Student: The target is a DUF2795 domain-containing protein from Streptomycetaceae, possibly just one domain of it: MDSAVHALRGRGLNPTDLHIALAGITYPARPSELADYARQRNADEQLVALLAALPDMPIVGPNQVCMAVFGRHAQIQGNP

The starting binder is this nanobody: QVQLQESGGGLVQAGGSLRLSCAASGSISNALYLTWYRQAPGKQREWVATMFLSGFIMYASSVEGRFTLSRDNAKNTVYLQMNSLKPEDTAVYYCNLHDLGGSYWGQGTQVTVSS

Predicted complex (target, then binder):
Amino acid sequence: MDSAVHALRGRGLNPTDLHIALAGITYPARPSELADYARQRNADEQLVALLAALPDMPIVGPNQVCMAVFGRHAQIQGNP
Amino acid sequence: QVQLQESGGGLVQAGGSLRLSCAASGSISNALYLTWYRQAPGKQREWVATMFLSGFIMYASSVEGRFTLSRDNAKNTVYLQMNSLKPEDTAVYYCNLHDLGGSYWGQGTQVTVSS
């Protein structure tokens, strides 16, 4: 199974990393704002690039970001 | 590394349909995002629809219910079926592919919807 999600997991990147990188951000936010915020929190540059490349739309919450990036593997227990 | 070419644009009357195609020079099966944008004269580029690697699809509210995004991995092609077209849909439509290697854009195809 070759997928970009699998490659991220191979680097130790998972939905929890995304949640941590974006903790405290104010929504709605655009991809560039998500990426800038994550970079300021020293997130892995692959994660930052992936956030920056999200479709240029207002993102309304962390579940939307997790679903977009990780699909059905985006479920983080207790995620709002 | 990946070259994208849009096609299928043209002139159509309001209420009509068009199917846009985005042909890639390489495999699209591992693309993280397959996206259509559009830009009308004098306006900012607007997101239209995205298919994610998972198969999840999102649409802008202005096109949801009228446009359908799909793909054919064997042909390395992404499709945008546009139904019930309105003059407001008039724009140059751009295809975008993002994978771990980078982000790639086509040159655009013109869609004109006359009243």

Where does it sit?

Tutor: On a largely nonpolar site: the target's A4, the helix bearing L50 and A53, the loop from L54 to M57, and the helix bearing M67 and A68. Numbering is sequential along each chain, with no antibody scheme. All structures and binding effects here are computed, not measured.

Student: Each round alters the baseline, the best design so far. First comes F52Y/L100F. Binder F52, in CDR2, rests on target P55 and A68; L100, in CDR3, grazes target Q46. What is the verdict?

Tutor: Detrimental, by prediction. No reliable pose emerges, so contacts cannot tell us whether the added hydroxyl or the new ring is responsible.

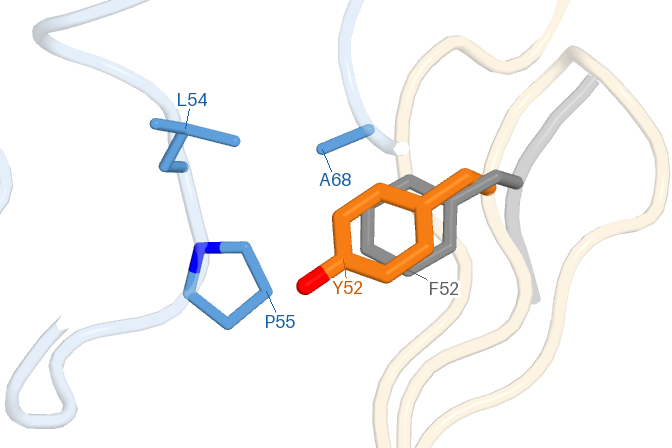
F52Y near target L54, P55 and A68, with old side chains gray, new ones orange and target residues blue throughout the close-ups. In every panel, a dashed line is a polar contact in that particular model; a bond that most other predictions lack is treated as absent in the text.

Student: Next is Y33R/L53Y/S54M/H98Y. In CDR1, Y33 hydrogen-bonds to the target's L50 backbone and lies against its L50, A53 and L54. Binder L53 meets target A4, S54 brushes G71, and H98 touches target A53. Would this be expected to raise or lower binding?

Tutor: Lower it, the model suggests, and the pose is uncertain. Arginine may suit Y33's nonpolar patch poorly, but it comes with other substitutions.

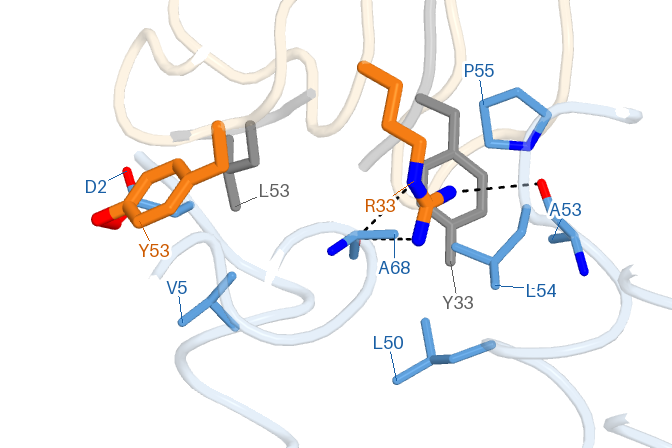
Y33R and L53Y near target D2, V5, L50, A53 and L54.

Student: Is T50S/F52D harmful or helpful? Both old CDR2 residues contact target P55, and F52 also reaches A68.

Tutor: Very harmful, the predictions suggest, with no dependable pose. Removing nonpolar surface and placing a charge beside proline and alanine is plausibly costly.

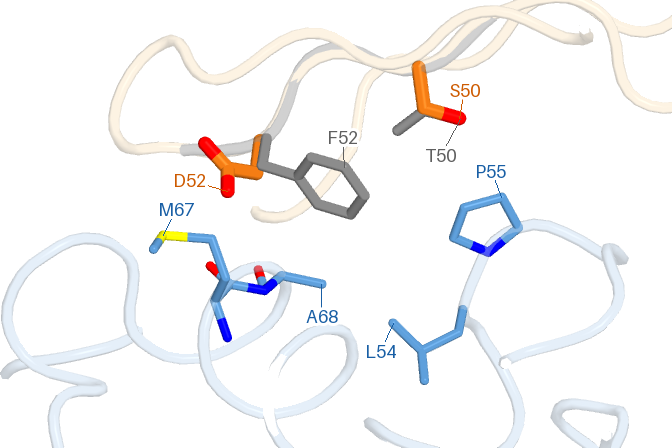
T50S/F52D overlaid on the baseline pose, near target L54, P55, M67 and A68.

Student: F52N/L53A replaces the ring on target P55 and A68 and the leucine on target A4. Is that predicted to be a stronger binder or a weaker one?

Tutor: A far stronger one in the model, and the new baseline. The pose shifts. Binder N52 hydrogen-bonds to the backbone of target M67 and A68, while binder A53 only skims target D2, A4 and V5. Helix ends often expose carbonyls, which a neutral amide can satisfy and a phenyl ring cannot. That may explain the gain, though the alanine could contribute.

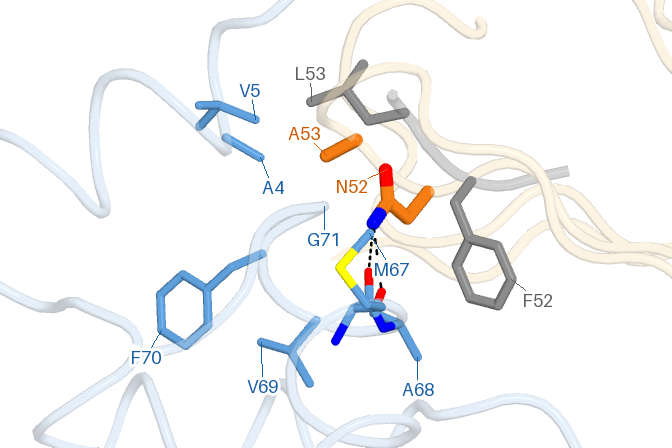
F52N/L53A near target A4, V5, M67 and A68.

Student: Is T50M/M58L predicted to bring stronger binding? Binder T50 touches target P55, and M58, also in CDR2, touches M57 and A68.

Tutor: No, predicted binding weakens. M50 keeps P55, and L58 meets target M57 and Q64. The binder's framework residues Y37 and W47 stop resting against target D56. The new shapes may fit this loop less well, though the contacts do not settle the cause.

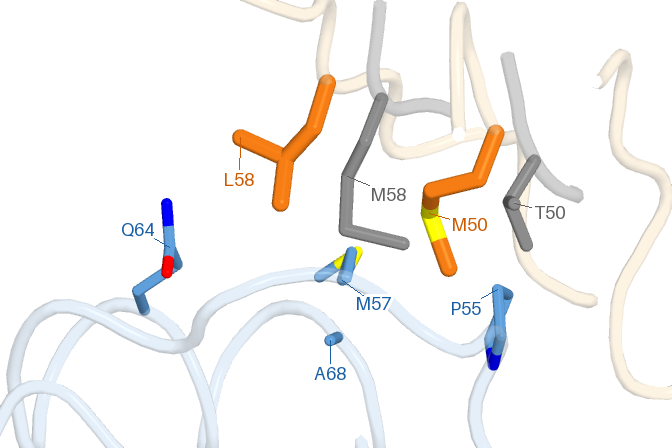
T50M/M58L near target P55, M57, Q64 and A68.

Student: Is the binder improved by L32V/N52S? In CDR1, L32 leans on target L50; N52 bonds to the M67 and A68 backbone.

Tutor: It appears not; computed binding worsens sharply. V32 touches target A4 and L50. S52 keeps the A68 bond but loses M67, which binder S54 takes up while releasing F70. Serine may be too short to replace the amide.

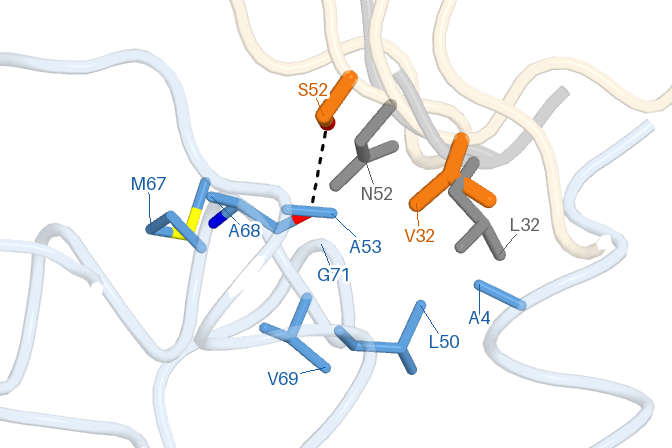
L32V/N52S near target A4, L50, M67 and A68.

Student: What is the verdict on N52F/F56Y/H98R/L100P? Besides N52's backbone bonds, this involves CDR2's F56 on target M67 and G71, H98 on target A53, and L100 grazing Q46.

Tutor: Detrimental, in the model. The pose moves, and F52 lies on target P55, M57 and A68 without hydrogen bonds. Y56 keeps only M67, R98 hardly reaches A53, and P100 has no stable partner. Binder Y33 also trades its L50 bond for one to target A53. Any of these could matter.

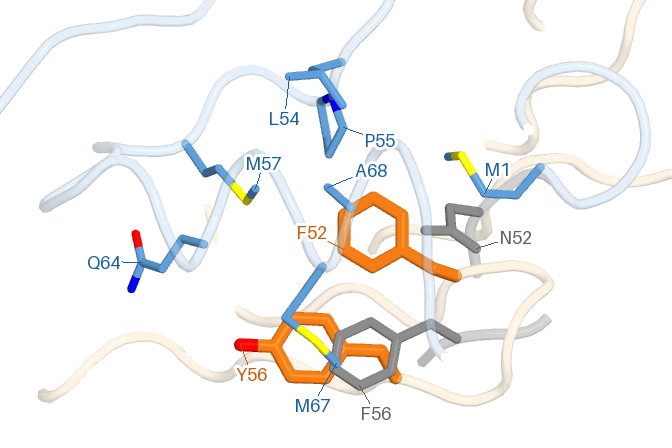
N52F and F56Y near target P55, M57, M67 and A68.

Student: Would Y33D/A53G be expected to raise or lower binding? Binder Y33 bonds to target L50 and covers its A53, L54 and P55. Binder A53 skims D2, A4 and V5.

Tutor: Lower it greatly, by prediction, leaving no trustworthy pose. Aspartate probably cannot replace a broad ring on nonpolar surface, and glycine may loosen CDR2.

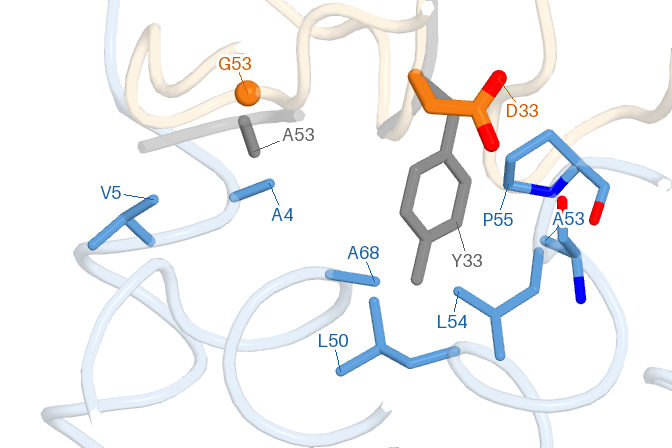
Y33D/A53G overlaid on the baseline pose, near target A4, L50, A53, L54 and P55.

Student: Is S29L/N52D/S54P/L100F harmful or helpful? In CDR1, S29 brushes target M1 and D2. N52 bonds to M67 and A68, S54 to the F70 backbone, and L100 grazes Q46.

Tutor: Very harmful, by prediction, and the pose is unresolved. Aspartate resembles asparagine in shape but cannot normally donate hydrogen bonds, and proline has no donor either. Both may leave target carbonyls unsatisfied.

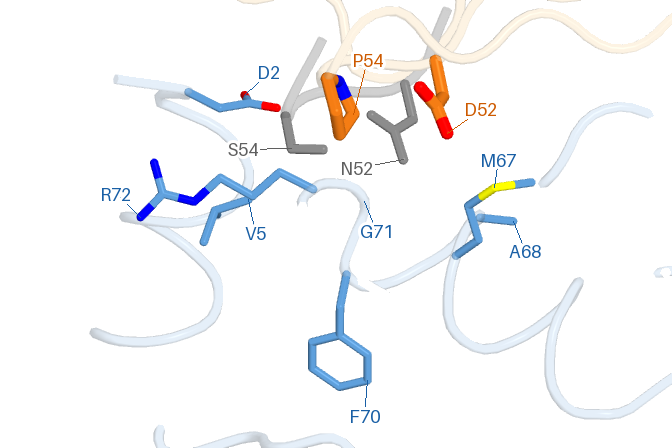
N52D and S54P near target M67, A68, F70 and G71.

Student: Is S29R/T35I/N52R/L100I modelled as a stronger or weaker binder? N52 holds the M67 and A68 backbone, while S29 lightly touches target M1 and D2, CDR1's T35 touches P55 as lightly, and L100 grazes Q46.

Tutor: A much weaker one is expected, with no credible placement. Arginine can donate hydrogen bonds but may be too long for position 52. Its effect is not isolated here.

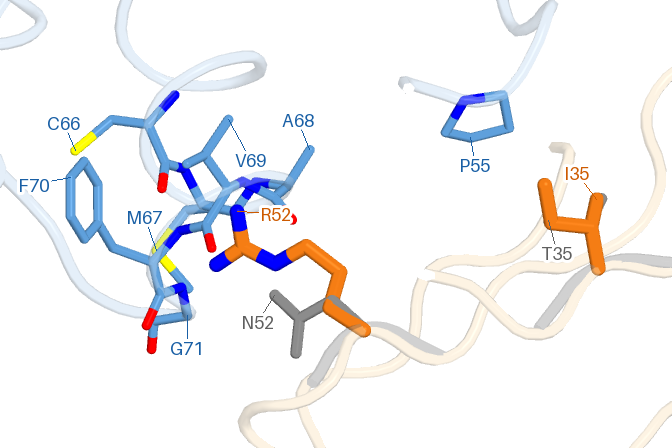
N52R and T35I overlaid on the baseline pose, near target P55, M67, A68 and F70.

Student: Is T35S/S54A predicted to strengthen binding? Binder T35 brushes target P55, and S54 bonds to the F70 backbone.

Tutor: No, modelled binding weakens greatly. S35 makes no lasting contact, and binder A54 rests on target G71 without the F70 bond. Binder Y37 also lets go of D56. Losing the hydroxyl at 54 is a plausible cause, though T35S may share the blame.

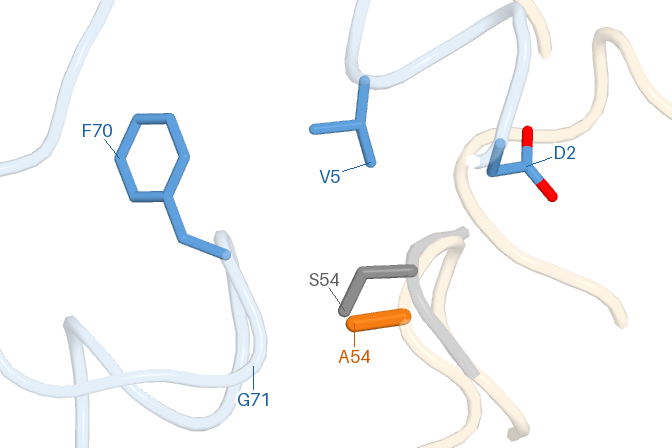
S54A near target D2, V5, F70 and G71.

Student: Is the binder improved by N30G/N52F? In CDR1, N30 hydrogen-bonds to target S3, while N52 bonds to M67 and A68.

Tutor: It appears not; predicted binding is far worse. The pose shifts, G30 just grazes target A4, and F52 sits on P55 and A68. Both amides are gone, and nonpolar contact apparently does not compensate.

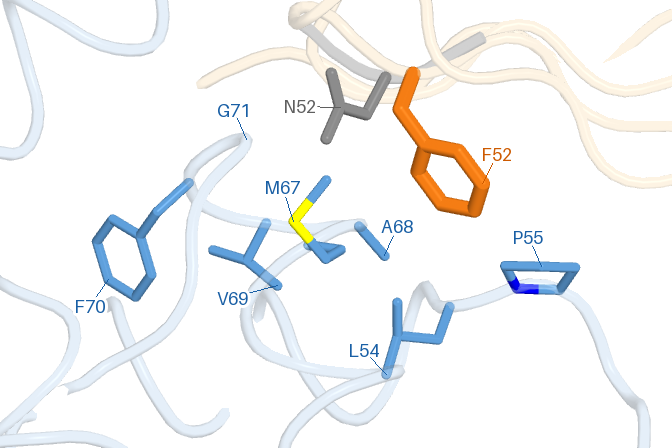
N52F near target L54, P55, M67 and A68.

Student: And the verdict on S29A/N52F? Binder S29 only brushes target M1 and D2, and N52 has its M67 and A68 bonds.

Tutor: Strongly detrimental, as computed. A29 skims target M1, S3 and A4; F52 contacts L54, P55 and A68. Since serine contributed little contact, the lost amide is the likelier cause.

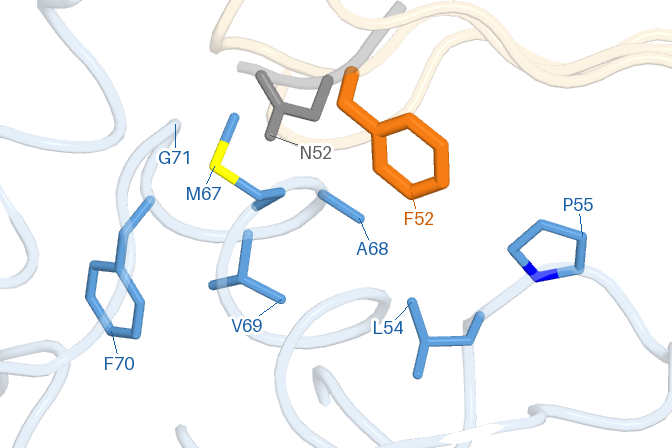
N52F beside target L54, P55, A68 and V69.

Student: Would N30G/N52F/H98K/S103N be expected to raise or lower binding? N30 bonds to target S3, N52 to M67 and A68, and H98 touches target A53. CDR3's S103 has no regular partner.

Tutor: Lower it greatly, the model suggests. G30 and N103 make no stable contact, K98 hardly meets target A53, and F52 covers P55, M57 and A68. Binder S54 loses its F70 bond too. Every return to phenylalanine at 52 has fared poorly, which points to the value of those backbone bonds.

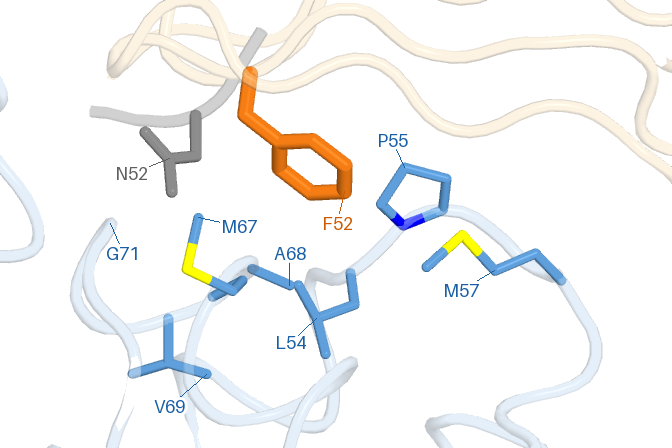
N52F near target P55, M57, M67 and A68.

Student: Is F56T/L100F harmful or helpful? Binder F56 lies against target M67 and G71, and L100 grazes Q46.

Tutor: Harmful, as computed. T56 keeps G71 and bonds to the target's R72 backbone, and F100 settles against Q46. Those gains may not repay losing the ring on M67, since aromatics pair well with methionine.

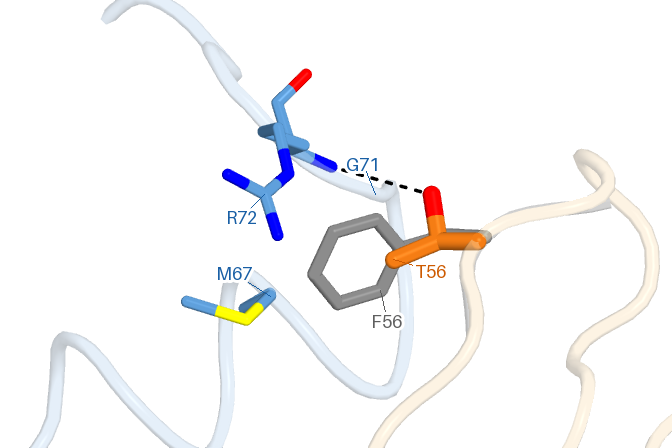
F56T near target M67, G71 and R72.

Student: Is L32V/T50F expected to give a stronger or weaker binder? Binder L32 leans on target L50, and binder T50 on P55.

Tutor: A stronger one, by prediction, and it becomes the baseline. V32 keeps target L50, while F50 spans target L54, P55 and A68. Binder S29 gains a backbone bond to A4, though Y37 loses its bond to D56. The ring seems to cover nonpolar surface that threonine and methionine did not, but neither substitution is tested alone. L32V's earlier loss may have come from its partner, N52S.

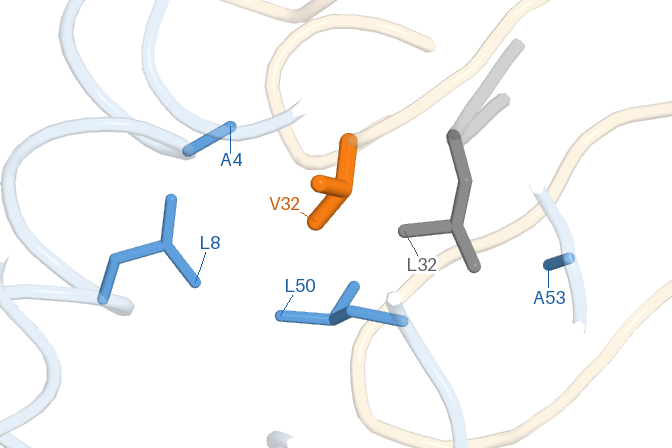
L32V near target A4, L8, L50 and A53.

Student: Is S29A/N30L/S54N/G55S predicted to bring stronger binding? Binder S29 makes backbone bonds with target M1 and A4, and N30 now only brushes S3 and A4. S54 bonds to F70 and touches G71, while CDR2's G55 skims M1.

Tutor: Yes, predicted binding strengthens, and all four are kept. A29 retains the A4 bond, L30 rests against target S3, N54 preserves the F70 bond and G71 contact, and S55 has no consistent partner. Leucine may add useful contact, but these small differences do not clearly explain the gain.

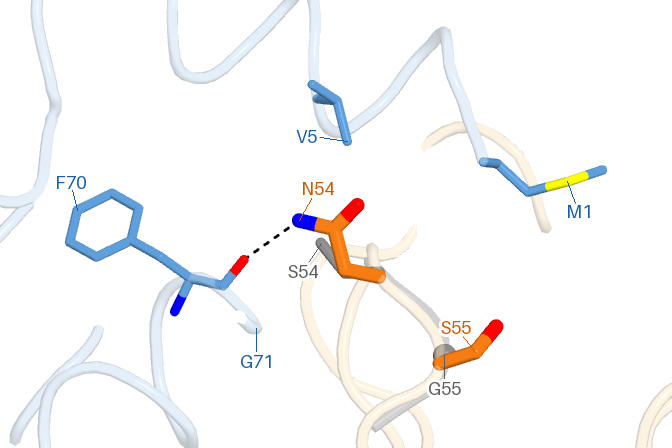
S54N and G55S near target M1, V5, F70 and G71.

Student: Which design is best overall?

Tutor: That last one, predicted to bind far better than the start, with a confidently modelled interface: QVQLQESGGGLVQAGGSLRLSCAASGSIALAVYLTWYRQAPGKQREWVAFMNANSFIMYASSVEGRFTLSRDNAKNTVYLQMNSLKPEDTAVYYCNLHDLGGSYWGQGTQVTVSS

It carries S29A/N30L/L32V/T50F/F52N/L53A/S54N/G55S.

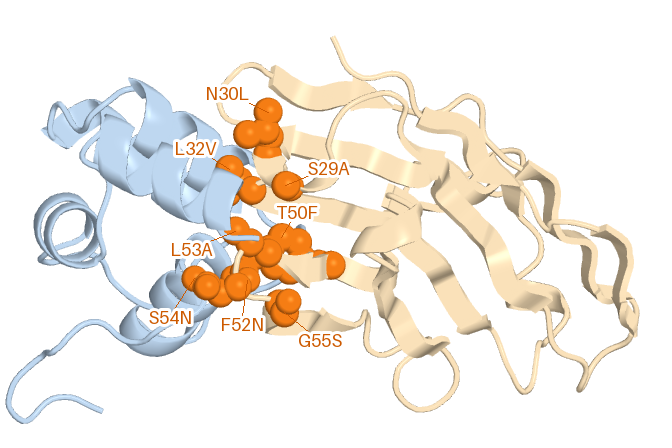
The final complex, with the target pale blue, the binder pale orange and side chains that differ from the start as orange spheres.

Student: So what does this target want from a binder?

Tutor: The predictions favor neutral hydrogen-bond donors facing its backbone: asparagine at binder 52 for target M67 and A68, and asparagine or serine at 54 for F70. Around these they favor aromatic cover, with binder Y33 on target L50, A53 and L54, F50 on L54, P55 and A68, and F56 on M67. Binder W47 and M58 cover target P55 and M57, V32 meets L8 and L50, and CDR1's backbone bonds to A4.

They disfavor charge at binder 33 or 52, a ring or serine at 52, losing the donor at 54, and threonine at 56. Since every substitution arrived with others, these preferences remain inferences.